Reading a nanobody's interface with a NADAR family protein

The starting design is a nanobody (VHH) that sits against loops on its target, a NADAR family protein. All structures and outcomes described here are unverified computed predictions, not measurements.

Target sequence: MQNAKVIDFFDGEWKYLSNFYGGPIIYNCLKYGTVEAAFQAQKTLLKNVQFEFTLMTAPQAKRAGRKVLLRRDWNEVKDKIMEDLVRLKFQIPKYREVLLSTGDAELVEGNWWKDTYWGVCAGIGHNKLGKILMKIRSELRRS

Starting nanobody sequence: EVQLVESGGGLVQAGGSLRLSCVASGIDIEDYSMAWYRQPPGNERDWVATITRSRTYYADSVKGRFTVSRDNAKNTLYLQMNSLEPEDTATYYCWDFRNRIWGQGTLVTVSS

In silico complex, binder last:
Amino acid sequence: MQNAKVIDFFDGEWKYLSNFYGGPIIYNCLKYGTVEAAFQAQKTLLKNVQFEFTLMTAPQAKRAGRKVLLRRDWNEVKDKIMEDLVRLKFQIPKYREVLLSTGDAELVEGNWWKDTYWGVCAGIGHNKLGKILMKIRSELRRS
Amino acid sequence: EVQLVESGGGLVQAGGSLRLSCVASGIDIEDYSMAWYRQPPGNERDWVATITRSRTYYADSVKGRFTVSRDNAKNTLYLQMNSLEPEDTATYYCWDFRNRIWGQGTLVTVSS
Repeated sequence: MQNAKVIDFFDGEWKYLSNFYGGPIIYNCLKYGTVEAAFQAQKTLLKNVQFEFTLMTAPQAKRAGRKVLLRRDWNEVKDKIMEDLVRLKFQIPKYREVLLSTGDAELVEGNWWKDTYWGVCAGIGHNKLGKILMKIRSELRRS
Repeated sequence: EVQLVESGGGLVQAGGSLRLSCVASGIDIEDYSMAWYRQPPGNERDWVATITRSRTYYADSVKGRFTVSRDNAKNTLYLQMNSLEPEDTATYYCWDFRNRIWGQGTLVTVSS
């Protein structure tokens, strides 16, 4: 019996579940265009470098993020940073409504670019973004 | 039970065309994303194309030559392959994102 709904790609009507869409995000006194830009900027602690990301689109930020000299604790903090940024985004009423409209559906960031940490590619992945989204969806229902 | 069955593979000369089919049973393919992957001899599976409820996506190596589509009434995913090159030789698999299953594959051999 297939009663459970799954949203398996964050495009079309679900594009605002993607870190590439929606904003602005104000984090530690800097205003970023997207969660992606904010997230990539946090790979460094240098405020002047973080400021450069406030001027970038999501694709630009992703490319620039590959060149950032990583803060020593990045692997320890990246999950919490992602969760905090996504939480800020979904407090914005427009995006809150989209996330709540997913009901009880399983949210999976499906992808073909081999992101198995934040999403799922070819059946493999931790889907950490999807889990964050579902956690925040539950929090929003209680508030 | 959910099954995916690929067919339509075969031997074709360079420049030729083939249309692959993936017939699904146990699910309605209209409701979620599906993909084609290929595994060249002795190599890892490579992504070829994905169809979501909203649009299609293609690997750079096949863009403009391959078209993914589906026929919801027949519960069938298609891959139209044109202008085939020897480098397209591989076993082609369909992939179901919802149930996380592969088909058994269909072999495509492109000779020069």

Residues are numbered sequentially along each chain, without an antibody numbering scheme. In the binder's CDR1, Ser33 hydrogen-bonds to target Asp8. In CDR2, Thr52 and Tyr57 hydrogen-bond to target Asp11, while Thr50 and Thr52 rest against target Phe9. In CDR3, Trp95 covers target Ala122 and Gly123, Phe97 lies against Asp8 and Phe9, and Arg98 reaches Ala4 and Val6. The framework adds Trp47 against target Trp112, and Tyr37 and Trp102 against Ala122.

Every mutation is made in the binder, and each variant is built on and compared with the working design, the best one so far.

1. Is T52S/S54T something I'd regret ordering? Probably, since predicted binding gets worse. In CDR2, Thr52 lay against target Phe9 and Asp11 and hydrogen-bonded to the latter, while Ser54 only grazed Asp11, Gly12 and Glu13. The variant has no reliable pose. Serine keeps the hydroxyl but lacks threonine's methyl group, which may matter for packing, though S54T could also be responsible.

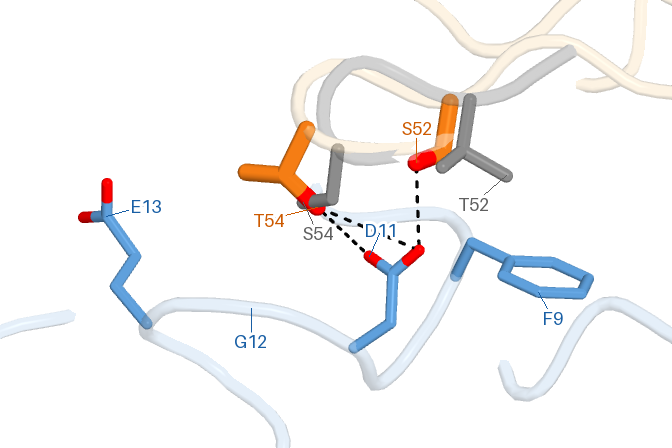
T52S/S54T near target Phe9, Asp11, Gly12 and Glu13, with old side chains gray, new ones orange and target residues blue. Each close-up shows one of several predicted models, with close polar atoms joined by dashes; the text follows the consensus of the predictions, so the two can differ.

2. Were the binder to carry R55E/N99I, how would it fare? It is predicted to bind better, and both mutations enter the working design. CDR2 position 55 only brushes target Asp11 before and after, and CDR3 position 99 makes no lasting contact with either side chain. Binder Arg98 also loses its hydrogen bond to the target's Ala4 backbone. The contacts do not explain the gain.

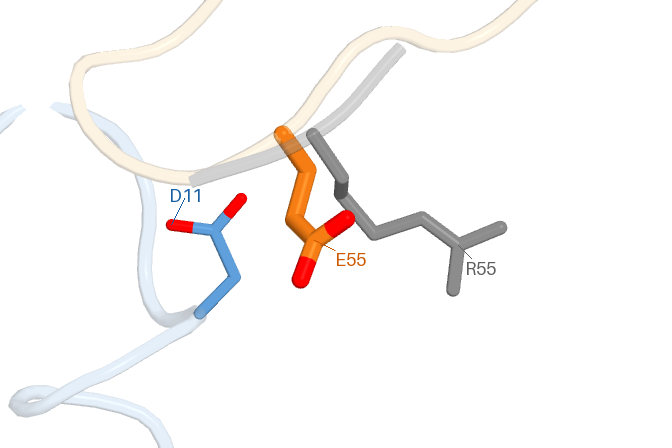
R55E beside target Asp11.

3. Should Y32W/Y57F go into the affinity-maturation round? No, it is predicted to undermine binding severely. Tyr32 in CDR1 rested on target Val6, and Tyr57 in CDR2 lay against Phe9 and Trp112 while hydrogen-bonding to Asp11. No convincing pose emerges. Phenylalanine lacks the hydroxyl for that bond, and tryptophan may crowd position 32, so either could be the cause.

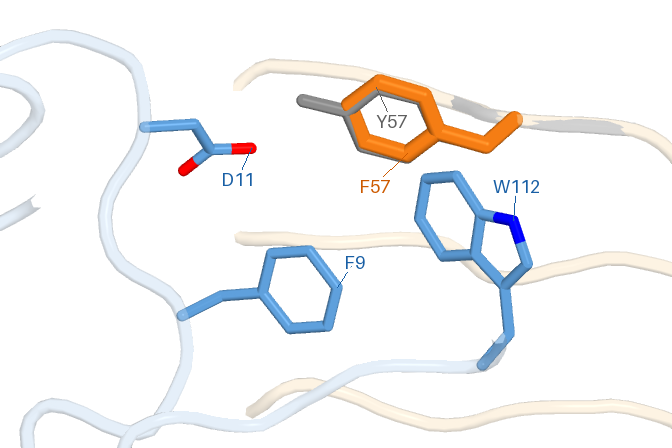
Y57F laid onto the earlier pose, with target Phe9, Asp11 and Trp112.

4. What is the expected binding outcome of W95I/R100V? Binding probably improves, and both CDR3 mutations are kept. Trp95 covered target Ala122 and Gly123, whereas Ile95 meets only Ala122. Val100 now sits against both, where Arg100 merely skimmed Gly123. Compact hydrophobic side chains plausibly suit this small nonpolar patch, although neither mutation is tested alone.

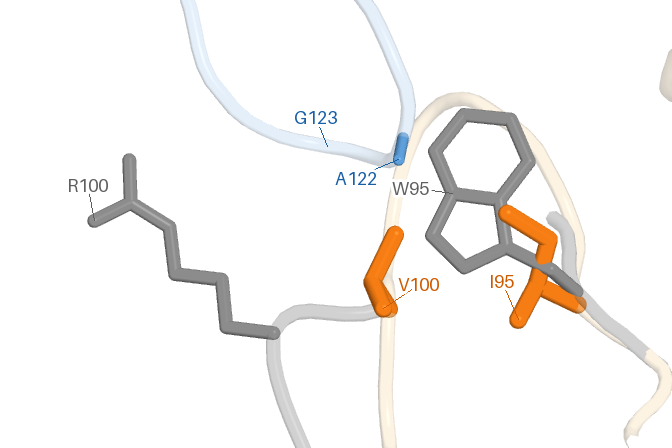
W95I/R100V at target Ala122 and Gly123.

5. Would I regret ordering Y32W/S33E? Very likely, as predicted binding is far worse. In CDR1, Tyr32 lightly touched target Val6 and Asp8, while Ser33 lay against Phe9 and hydrogen-bonded to Asp8 through its backbone and side chain. The variant finds no dependable pose. Glutamate would bring extra length and a negative charge next to Asp8, but Y32W may contribute too.

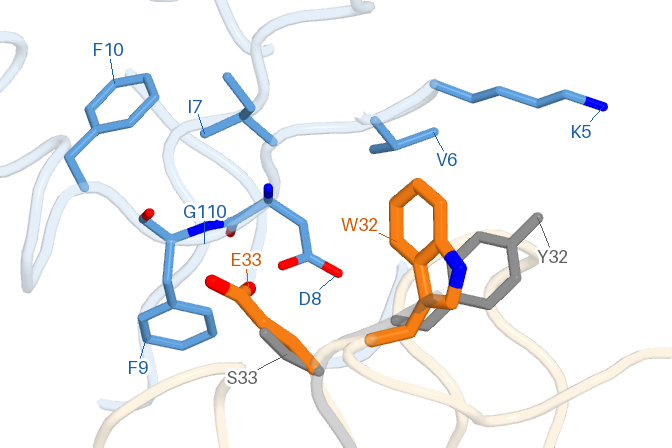
Y32W/S33E laid onto the earlier pose, near target Val6, Asp8 and Phe9.

6. How would a binder carrying Y32H/I95W fare? It is expected to bind far worse. His32 keeps only a glancing contact with target Asp8, no longer reaching Val6. The restored Trp95 again covers Ala122 and Gly123, but binder Val100 loses Ala122, and binder Arg98 trades a salt bridge with target Glu106 for one with Asp8. The large ring may compete with Val100 for space, though the histidine's share is unknown.

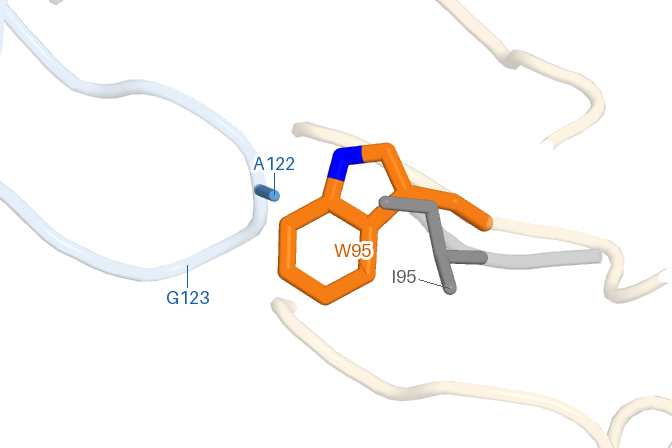
I95W at target Ala122 and Gly123.

7. Does D28T/R98K belong in the affinity-maturation round? Yes, it is predicted to boost binding, and both mutations join the working design. CDR1 position 28 stays out of steady contact, and Lys98 in CDR3 preserves arginine's salt bridge with target Glu106. Binder Thr50 gains contact with target Trp112, while binder Phe97 leaves Phe9 and Asn111. These shifts offer no clear reason for the improvement.

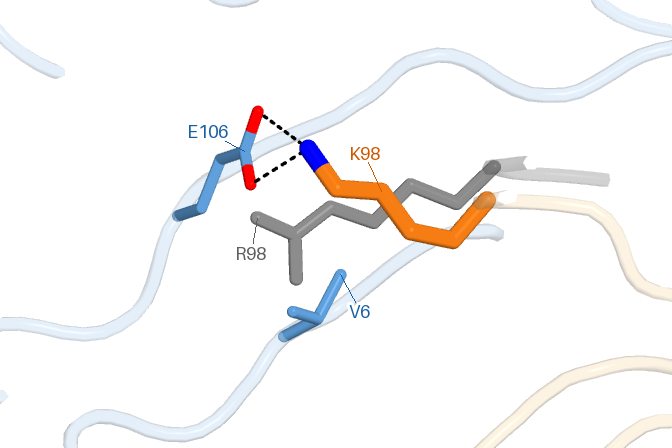
R98K with target Val6 and Glu106.

8. What binding outcome is expected from Y57N/I95R? Binding probably falls sharply. Asn57 still meets target Trp112 but gives up tyrosine's contact with Phe9 and hydrogen bond to Asp11, presumably because it is too short. Arg95 touches target Ala122 as isoleucine did, but brings a charge to a nonpolar patch. Binder Val100 loses Ala122, and binder Glu55 comes close to the like-charged target Asp11.

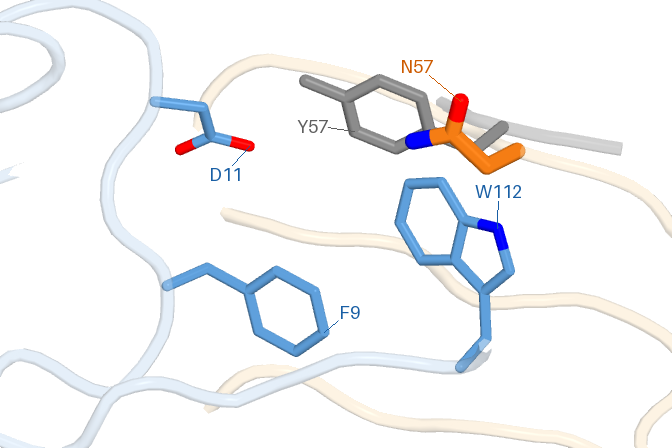
Y57N with target Phe9, Asp11 and Trp112.

9. Is S33Y/T52R an order I'd regret? Probably, because modelled binding is much worse. Tyr33 abandons serine's hydrogen bonds to target Asp8, instead lying against Phe9, Asp11 and Trp112 and bonding to Asp11. Arg52 replaces threonine's packing and hydrogen bond with a salt bridge to Asp11. The pose shifts, and binder Tyr57 loses Phe9 and its bond to Asp11. The new contacts look attractive, but the larger side chains seem not to fit the earlier arrangement.

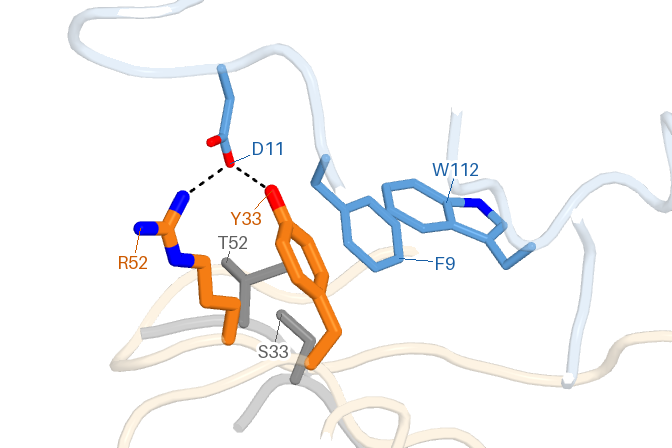
S33Y/T52R with target Phe9, Asp11 and Trp112, the old binder laid onto the new pose.

10. With T50S/R53F, how would the binder compare with the working design? Its predicted binding is far worse. In CDR2, Thr50 rested on target Trp112, which the smaller serine hardly reaches. Arg53 hydrogen-bonded to the target's Val6 backbone; Phe53 cannot, and lies against Asp8 instead. Either loss could matter, and a nonpolar ring is a poor partner for an acidic side chain.

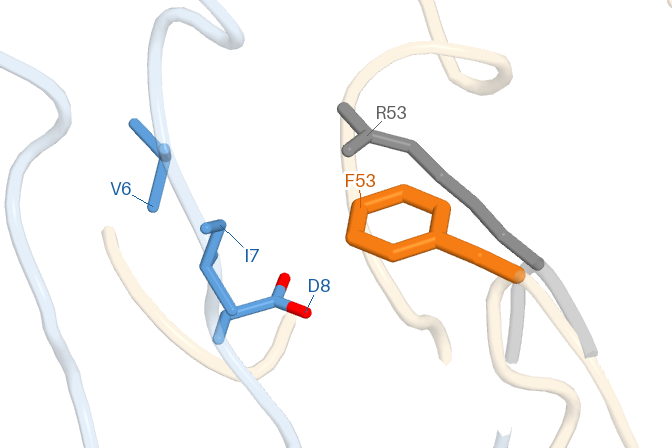
R53F near target Val6, Ile7 and Asp8.

11. Should T52H/S54R go forward to affinity maturation? No, it is expected to weaken binding greatly. His52 still hydrogen-bonds to target Asp11 but touches Trp112 instead of Phe9, and Arg54 loses serine's faint contacts. The binder repositions, breaking the hydrogen bonds from its Ser33 to target Asp8 and from its Arg53 to Val6. Keeping a bond to Asp11 is apparently not enough when the surrounding fit changes.

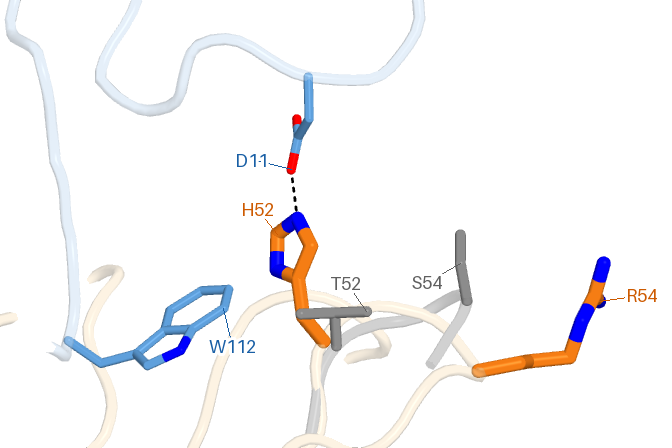
T52H/S54R with target Asp11 and Trp112, the old binder laid onto the new pose.

12. What is Y57N/V100D expected to do to binding? It probably diminishes it greatly. Asn57 again retains target Trp112 while losing Phe9 and the bond to Asp11. Asp100 sits against target Gly123 and Ile124 instead of Ala122 and Gly123, with no salt bridge to offset its charge. Binder Phe97 also leaves target Asp8 and Gly110. Both mutations plausibly contribute.

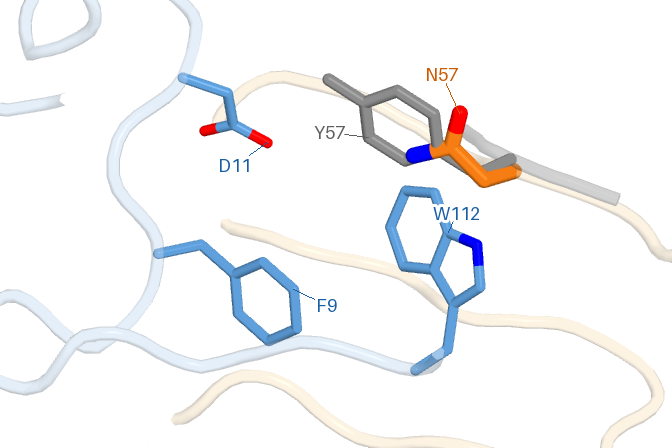
Y57N beside target Phe9, Asp11 and Trp112.

13. Would ordering S33N/S54D be cause for regret? Probably, with binding predicted to be far worse and no trustworthy pose. Asparagine can form hydrogen bonds, but may be too large to reproduce Ser33's fit with target Asp8. Asp54 puts a negative charge where serine skirted target Asp11, Gly12 and Glu13, so repulsion is another possible cause.

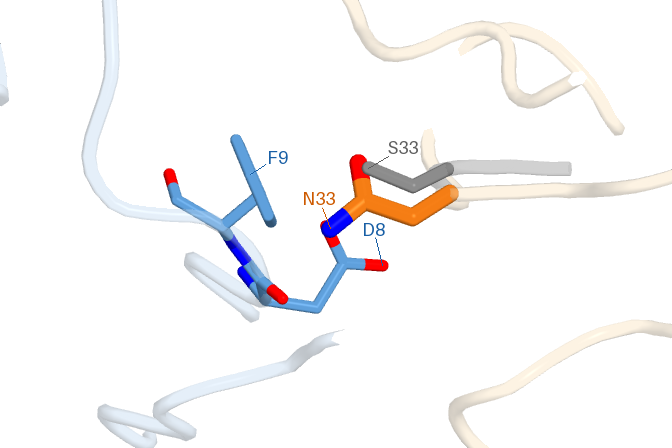
S33N laid onto the earlier pose, with target Asp8 and Phe9.

14. Were the binder to carry T52M/Y57F, how would it do? Far worse, by prediction, and it cannot be placed reliably. Thr52 and Tyr57 each touched target Phe9 and hydrogen-bonded to Asp11. Methionine and phenylalanine offer nonpolar surface but no hydroxyl, which would likely leave Asp11 without these partners.

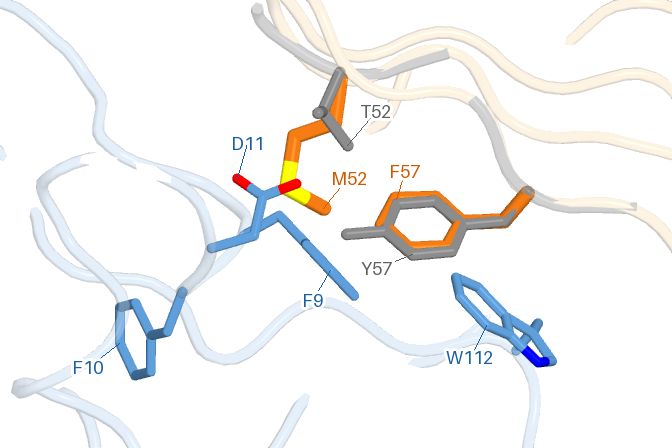
T52M/Y57F laid onto the earlier pose, with target Phe9, Asp11 and Trp112.

15. Should the affinity-maturation round include R53K/S54G? No, it is predicted to reduce binding. Lys53 keeps arginine's charge but loses its hydrogen bond to the target's Val6 backbone, and Gly54 gives up serine's light contacts. Binder Thr50 moves from target Trp112 to Phe9. Arginine's reach and hydrogen-bonding geometry may matter more than charge here, though glycine could also loosen the loop.

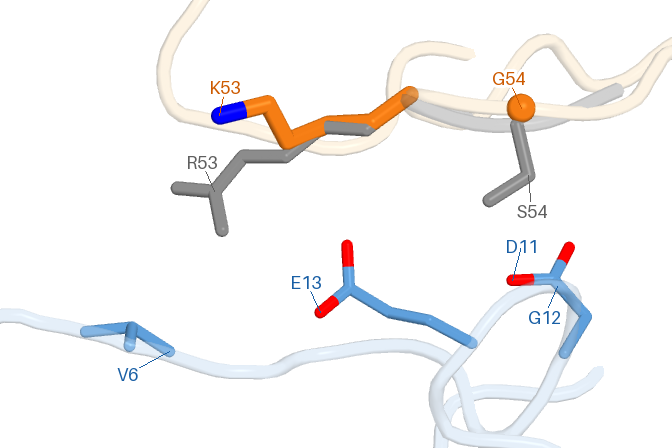
R53K/S54G near target Val6, Asp11, Gly12 and Glu13.

16. What is the expected outcome for S33R/I95V? Binding is probably much diminished. Arg33 exchanges serine's bonds to target Asp8 for contact with Phe9 and a salt bridge to Asp11, while the shorter Val95 no longer holds Ala122. The pose changes: binder Thr52 loses Phe9 and Asp11, and framework Arg45 and Asp46 engage target Lys114. The new salt bridges do not appear to repay these losses.

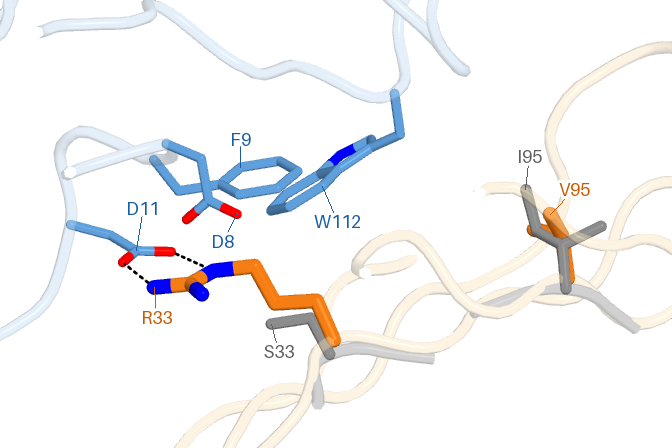
S33R/I95V with target Asp8, Phe9, Asp11 and Trp112, the old binder laid onto the new pose.

17. Is S33V/T50I something I'd regret ordering? Most likely, as computed binding drops steeply. Val33 rests on target Phe9 and loses the hydrogen bonds to Asp8, while Ile50 retains threonine's contact with Trp112. The binder settles differently, its Thr52 and Tyr57 leaving Phe9 and its Arg53 releasing Val6. Losing serine's hydroxyl is a plausible cause, but the bulkier Ile50 cannot be excluded.

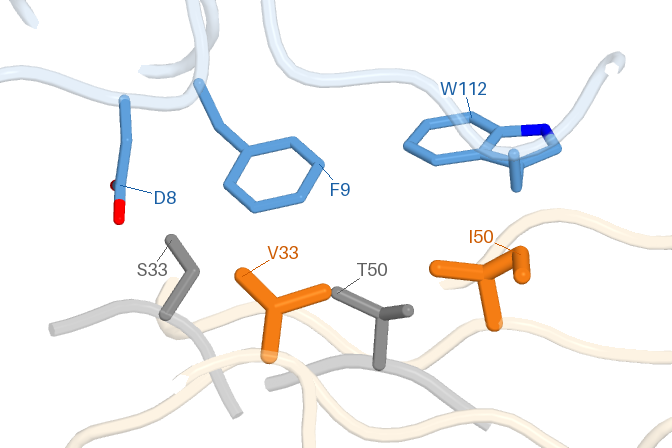
S33V/T50I with target Asp8, Phe9 and Trp112.

The best design overall is variant 7, carrying D28T/R55E/W95I/R98K/N99I/R100V. It is predicted to bind far better than the starting design, with a confidently modelled interface.

Final nanobody sequence: EVQLVESGGGLVQAGGSLRLSCVASGITIEDYSMAWYRQPPGNERDWVATITRSETYYADSVKGRFTVSRDNAKNTLYLQMNSLEPEDTATYYCIDFKIVIWGQGTLVTVSS

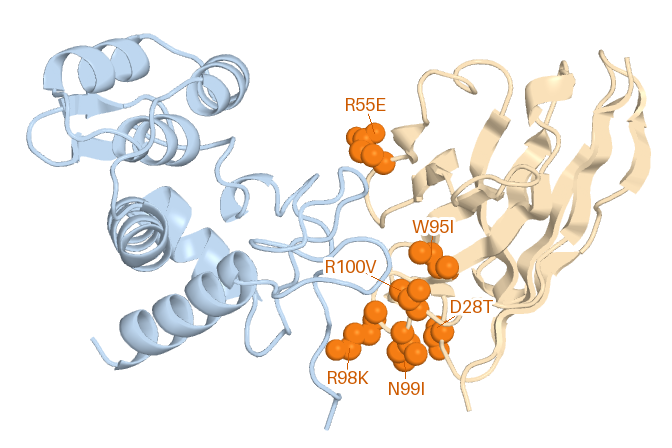
The final complex, with the target pale blue, the binder pale orange and side chains that differ from the start as orange spheres.

Because mutations come in pairs, the preferences at individual positions are inferences. Around target Asp8, Phe9 and Asp11, the predictions favor precisely sized hydrogen-bonding side chains: a small serine at binder position 33 for Asp8, and threonine at 52 and tyrosine at 57, which bond to Asp11 while resting on Phe9. Binder Arg53 holds the target's Val6 backbone, Trp47, Thr50 and Tyr57 meet target Trp112, and Phe97 lies against target Asp8 and Gly110. In CDR3, the predictions also favor a positive side chain at 98 facing target Glu106, and compact hydrophobic Ile95 and Val100 over the Ala122 and Gly123 patch.

They disfavor enlarging positions 33 and 52, removing the hydroxyls that serve Asp8 and Asp11, replacing Arg53, and putting charge at 95 or 100. Every variant altering Tyr32 or Ser54 also fares worse, despite their light contacts. A new salt bridge or aromatic contact is not expected to help if it displaces the binder from this arrangement.